Biochemist: The target is acyl carrier protein from Cyanophyceae: MVMDALKDILVDLGIPEQEITETALLRKDLQLDSTETVDISLGLKRRFGVNVKLESRKDMTLKDVCEMVNSAIAATATAT

The starting nanobody, numbered sequentially along its chain, is: QVQLQESGGGLVQPGSSLRLSCAASGFTLDDLVDHWVRQAPGKGPEWVSIISGDGIFTNYATSVKGRFSISRDNPSKTLYLQMNSLRPEDSAVYYCARVYIDEDSDDEGGSLVHYRGQGTQVTVSS

A model of the two together, with the target as the first chain:
């Protein structure tokens, strides 16, 4: 599952496991900066072969990130 | 040259099982992301399932979750799709697909290169 991969990535960045929940906000709750956000995107790219942009004006939850990744995975069906 | 070849399709009755295989040649890297895509007549391609390069993370389209299982044998470079409880709406040409990261590109962390095989027909008669 995408959430399991996100958990591994966030733990590697030093985020305590108890803070890693579906409702946790990237900026407000996890206090991730732009460099760390890019690192998450690269980790998702290596694992799922998708490009997702997490640097938006609106803060997003980990659930929002999972939905974005799942949508990007589905979009690969038209890639060649 | 990279080549992907699917096999294991056929004509089956509803409720049956099939196991699709995908053999890959020309790849020298083990960290490729593999997935299955299907295309029914008159419809666009539909993503079915994905397995990460290390084989740890899998995901499925909602329409097949609980019925299909993706796996990979890294030594033989063979990708599998176990399809159980087949339904008429599962009828399609099934393609294995592979995503390679080309780190020589200008994109941050490399660019994605997609490969897809020629497909294997699955027909579930009702």
């Amino acid at each position: 599952m995408v959430m399991d991969a996100l958990k591994d990535i966030l733990v590697d960045l030093g985020i305590p496991e108890q803070e890693i929940t579906e409702t946790a906000l990237l900026r407000k709750d996890l206090q991730l900066d732009s460099t760390e956000t890019v690192d998450i995107s690269l980790g998702l790219k290596r694992r799922f072969g998708v490009n997702v942009k997490l640097e938006s004006r609106k803060d997003m939850t980990l659930k929002d990130v999972c939905e974005m990744v799942n949508s990007a995975i589905a979009a690969t069906a038209t890639a060649t | 040259q990279v080549q992907l070849q699917e096999s294991g399709g056929g004509l089956v009755q509803p409720g049956s099982s099939l196991r699709l295989s995908c053999a890959a040649s020309g790849f020298t890297l083990d960290d490729l992301v593999d997935h299955w895509v299907r295309q029914a007549p008159g419809k666009g391609p539909e993503w079915v399932s994905i397995i990460s390069g290390d084989g740890i993370f899998t995901n499925y389209a909602t329409s097949v979750k609980g019925r299909f299982s993706i796996s990979r044998d890294n030594p033989s470079k063979t990708l599998y799709l176990q399809m159980n409880s087949l339904r008429p709406e599962d009828s399609a040409v099934y393609y294995c697909a592979r995503v390679y990261i080309d780190e020589d590109s200008d994109d941050e962390g490399g660019s994605l290169v997609h490969y897809r095989g020629q497909g294997t027909q699955v027909t579930v008669s009702s």

Structural biologist: All structures and binding outcomes here are computed, not measured.

Biochemist: The first trial is L112->G. In the binder's CDR3, L112 rests against target K45, G49 and V50. Is predicted binding better, worse or the same?

Structural biologist: Worse, so the starting design remains the reference. The variant cannot be placed reliably, which suggests that the leucine side chain helps anchor the loop.

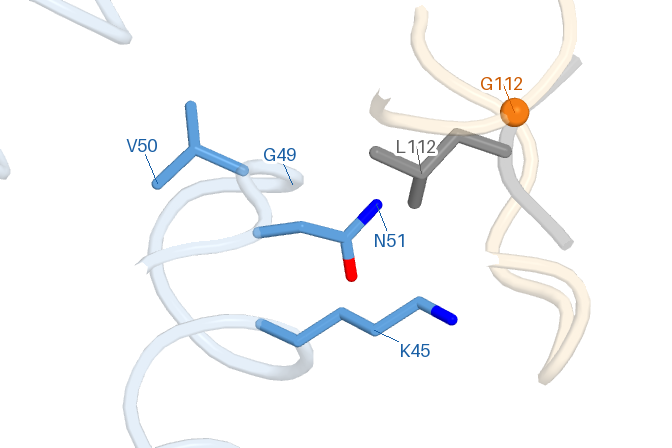
L112->G near target K45, G49 and V50, with the old side chain gray, the new one orange and target residues blue. Dashes in these pictures mark polar contacts in a single prediction; the text goes by what most predictions agree on, which may be fewer bonds.

Biochemist: Binder I56, in CDR2, has no consistent target contact. Is binding gained or reduced with I56->R?

Structural biologist: Gained, in the prediction, and this becomes the reference. R56 forms a salt bridge with target D8, so charge pairing probably puts an idle position to use. Binder R116 also gains packing and a hydrogen bond with target T80.

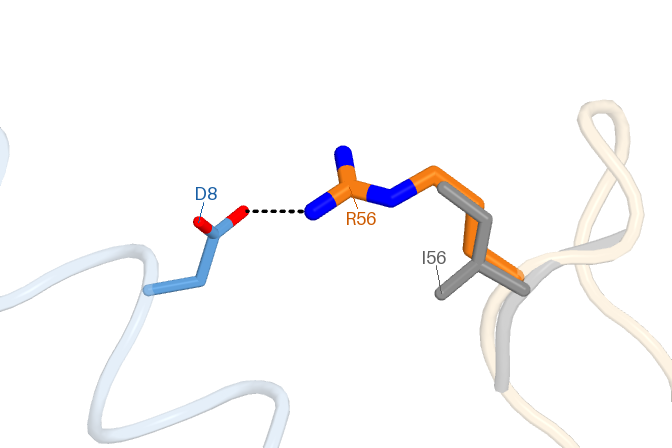
I56->R beside target D8.

Biochemist: In CDR1, V33 touches target F48 and G49. Does V33->L bring about stronger binding than the reference?

Structural biologist: No, predicted binding weakens. Leucine touches target R47 and F48, while binder S52 loses target R47 and binder R116 loses target T80. The longer side chain may crowd its neighbours.

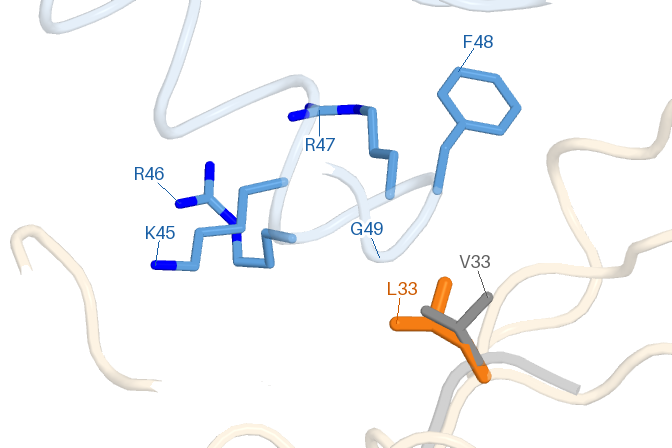
V33->L with target R47, F48 and G49.

Biochemist: In CDR3, G109 grazes target L42 and K45, and H114 lies against target A79. Do G109->L and H114->R together make a weaker binder?

Structural biologist: Yes, a weaker one is predicted. L109 brushes target N51, and R114 hydrogen-bonds to the backbone of target A77 and A79. Binder H35 and W47 replace P45 against A77, but binder I101 loses target R46, and binder E108 loses its backbone hydrogen bond to target K45. The loop may be disturbed, though neither substitution can be blamed alone.

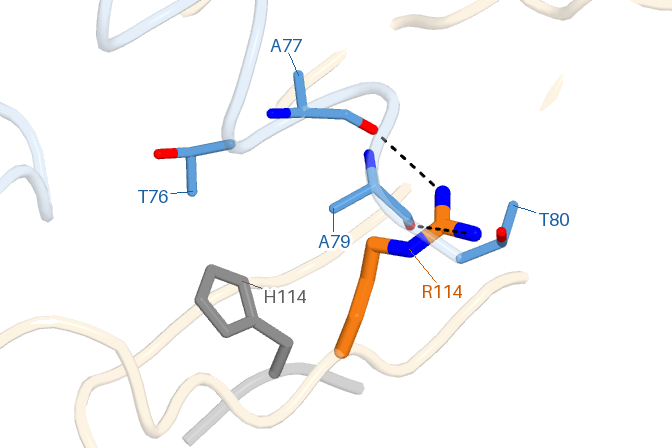
H114->R with target T76, A77, A79 and T80.

Biochemist: Binder I101, in CDR3, leans on target K45 and R46. Say what I101->E does to the interaction.

Structural biologist: It loosens the modelled interaction. Glutamate still touches K45 and adds a salt bridge to it, but gives up R46. The charge pair apparently does not repay the lost hydrophobic packing.

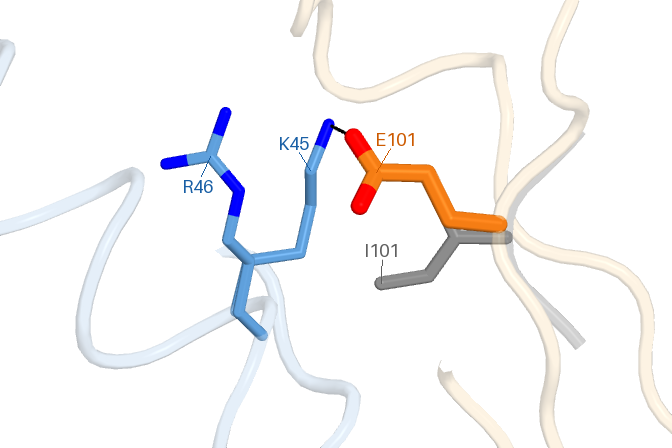
I101->E beside target K45 and R46.

Biochemist: Binder R56 pairs with target D8, and binder L112 covers target K45, G49 and V50. Could R56->F with L112->Y boost affinity?

Structural biologist: No, predicted affinity falls sharply, and no dependable binding arrangement emerges. Phenylalanine cannot keep the salt bridge, and tyrosine may be too bulky, but this trial does not separate their effects.

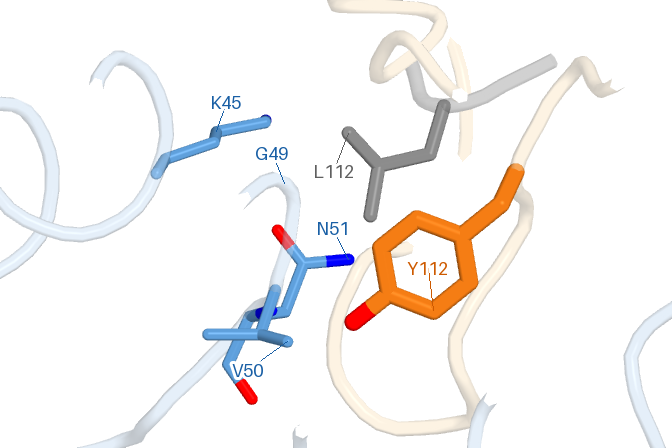
L112->Y laid onto the earlier design's pose, near target K45, G49 and V50.

Biochemist: F57, in CDR2, nestles among target D4, A5, D8, R47 and F48, while binder H114 meets target A79. With F57->E and H114->W, is binding better, worse or the same?

Structural biologist: Far worse by prediction, with no trustworthy placement. Glutamate removes an aromatic ring and would bring negative charge near two aspartates. That is a plausible cause, although the large tryptophan may contribute.

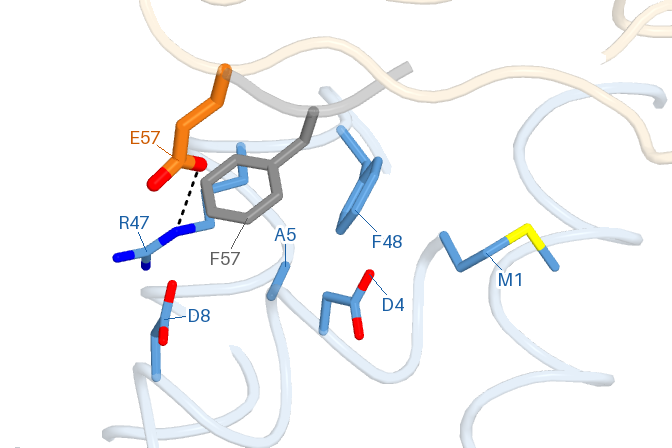
F57->E among target D4, A5, D8, R47 and F48.

Biochemist: Is binding gained or reduced with H114->I alone, replacing that histidine against target A79?

Structural biologist: A gain is predicted, and the substitution joins R56 in the reference. I114 contacts T76 in a target helix, and binder H35 and W47 take over from P45 on target A77. Binder R116 leaves target T80 to hydrogen-bond with the A79 backbone. An aliphatic side chain may seat this helix better.

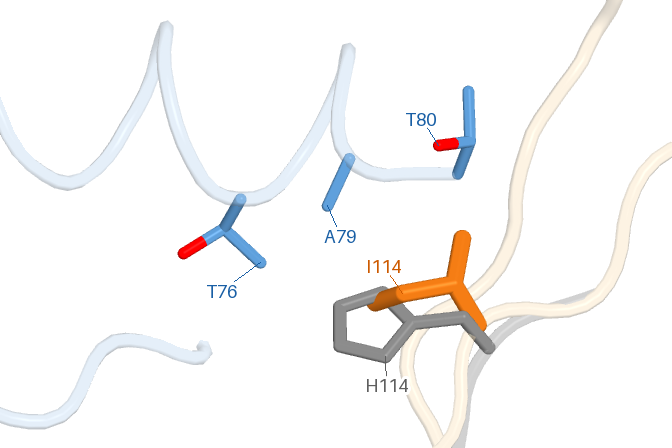
H114->I with target T76, A79 and T80.

Biochemist: In CDR3, E103 has no stable partner, and I114 now touches target T76. Do E103->W and I114->L bring about stronger binding?

Structural biologist: Yes, much stronger in the prediction, and both are carried forward. W103 lies against target K45 and L114 against target A77, although binder R116 loses its hydrogen bonds to the target backbone. Better nonpolar packing probably explains the gain, but the credit belongs to the pair.

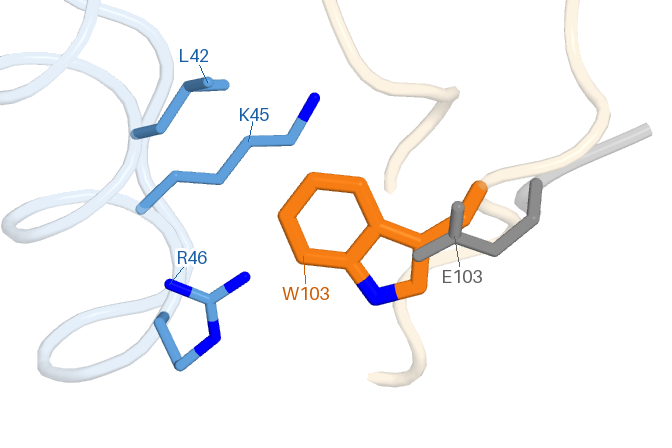
E103->W near target L42, K45 and R46.

Biochemist: T58, in CDR2, shares a backbone-to-backbone hydrogen bond with target M1. Does T58->I make this a weaker binder?

Structural biologist: Yes, far weaker as modelled. The hydrogen bond disappears, and I58 only skims M1. Although the bond uses backbone atoms, threonine may help hold them in position.

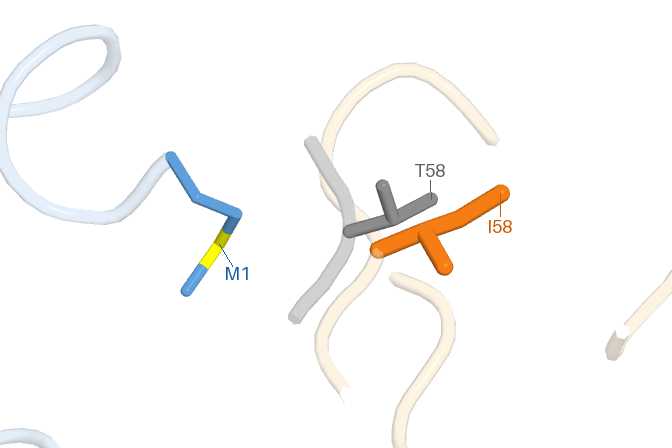
T58->I beside target M1.

Biochemist: I50, also in CDR2, sits against target F48 and I73. What does I50->Y do to the interaction?

Structural biologist: It greatly loosens the predicted interaction, leaving the binder's position uncertain. This hydrophobic spot probably lacks room for an aromatic ring.

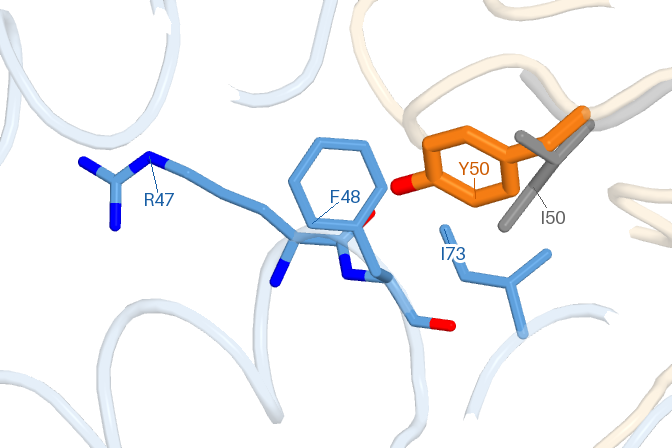
I50->Y laid onto the earlier design's pose, near target R47, F48 and I73.

Biochemist: In the reference, binder L112 contacts target G49 and V50. Could L112->V boost affinity?

Structural biologist: No, it is expected to reduce affinity greatly. Valine makes no lasting contact, and the binder shifts on the target. Leucine's reach and shape seem to matter, beyond simply being hydrophobic.

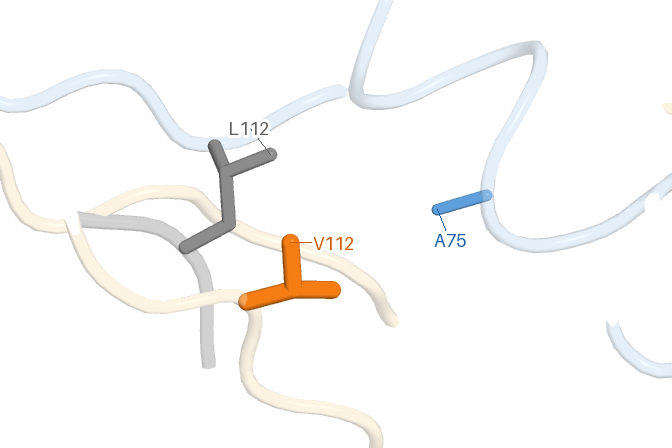
L112->V with the old binder laid onto the new pose, showing target A75.

Biochemist: N59, in CDR2, hydrogen-bonds to target N70, and binder L114 rests on target A77. Is the variant with N59->H and L114->F better, worse or the same?

Structural biologist: Far worse in computed binding. H59 retains a hydrogen bond to N70 and packs against it and target V2, while F114 touches target T76 and A79. Binder P45 replaces H35 and W47 on A77. The helix may sit less well, but either substitution could be responsible.

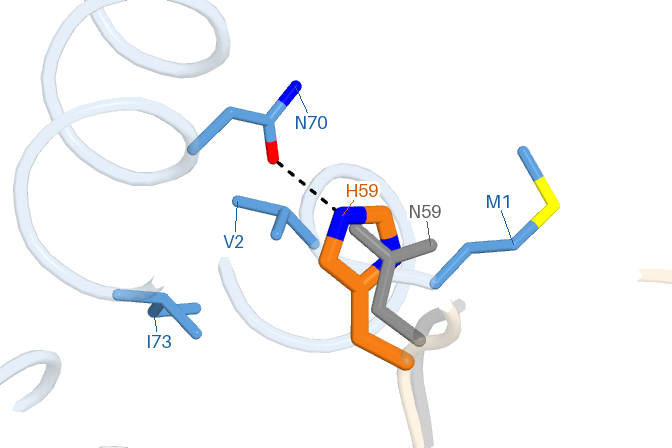
N59->H with target V2 and N70.

Biochemist: Is binding gained or reduced with L114->A, which shortens the binder side chain lying on target A77?

Structural biologist: Greatly reduced, the prediction says. Alanine makes only glancing contact with target T80, and binder W103 loses target K45. Leucine therefore seems both to fill space and to support the rest of CDR3.

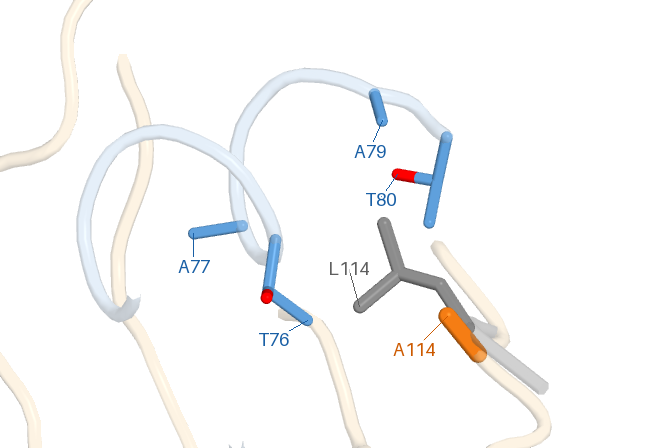
L114->A near target T76, A77, A79 and T80.

Biochemist: Does N59->M, replacing the binder's hydrogen-bond partner for target N70, bring about stronger binding?

Structural biologist: No, modelled binding weakens severely. Methionine touches target M1 and V2, but the N70 bond is gone, as is binder T58's backbone bond to M1. Binder H35 and F57 lose target A77 and D8, respectively, while binder V33 gains target R47 and G49. The added packing apparently cannot offset those losses.

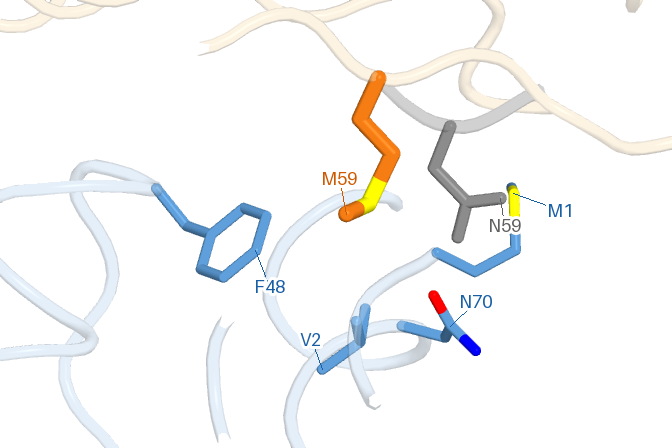
N59->M with target M1, V2 and N70.

Biochemist: I50->F changes the binder residue against target F48 and I73. Does it make a weaker binder?

Structural biologist: Yes, a far weaker one is predicted, with no convincing bound arrangement. Since tyrosine fares similarly, ring size or shape is a likelier problem than its hydroxyl.

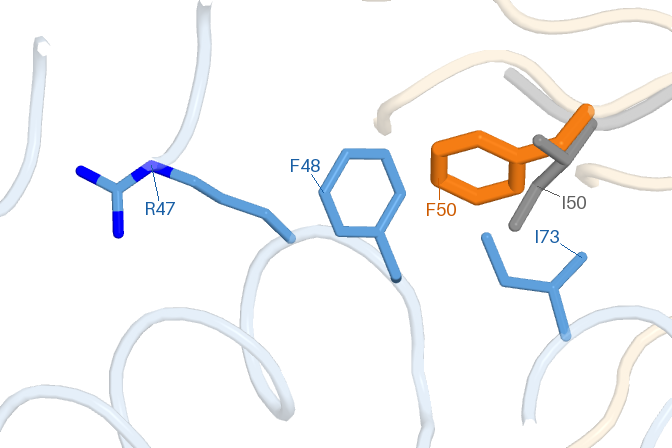
I50->F laid onto the earlier design's pose, near target R47, F48 and I73.

Biochemist: Which design is best overall?

Structural biologist: The one carrying I56->R, E103->W and H114->L. Its interface is confidently modelled, and it is predicted to bind far better than the start: QVQLQESGGGLVQPGSSLRLSCAASGFTLDDLVDHWVRQAPGKGPEWVSIISGDGRFTNYATSVKGRFSISRDNPSKTLYLQMNSLRPEDSAVYYCARVYIDWDSDDEGGSLVLYRGQGTQVTVSS

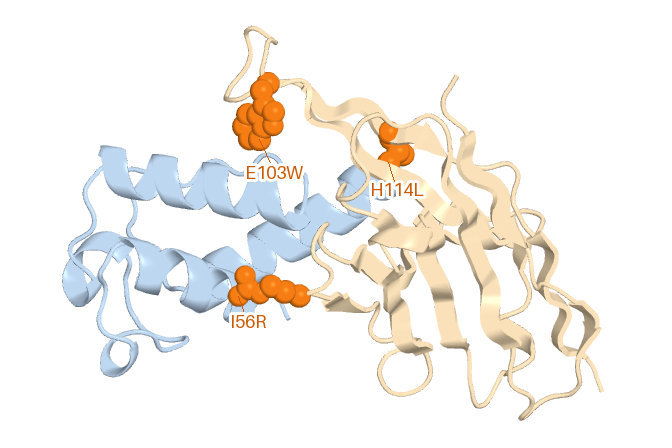
The final complex, with the target pale blue, the binder pale orange and side chains that differ from the start as orange spheres.

Biochemist: What does this target want from a binder?

Structural biologist: The predictions favor closely fitted aliphatic side chains: binder V33 and I50 on target F48, L112 on target G49 and V50, and L114 on target A77. Binder H35, V37 and W47 also cradle that A77 helix. Beside target K45 they favor hydrophobic I101, joined by W103, whose benefit appears only together with L114.

In CDR2, they favor positive R56 opposite target D8, and T58 and N59 hydrogen-bonding to target M1 and N70. Aromatic F57 makes broad contact and looks worth keeping, though no trial isolates it.

They argue against extra bulk at binder positions 33 and 50, shorter side chains at 112 and 114, glutamate at 101, and hydrophobic replacements that sacrifice the hydrogen bonds at 58 and 59.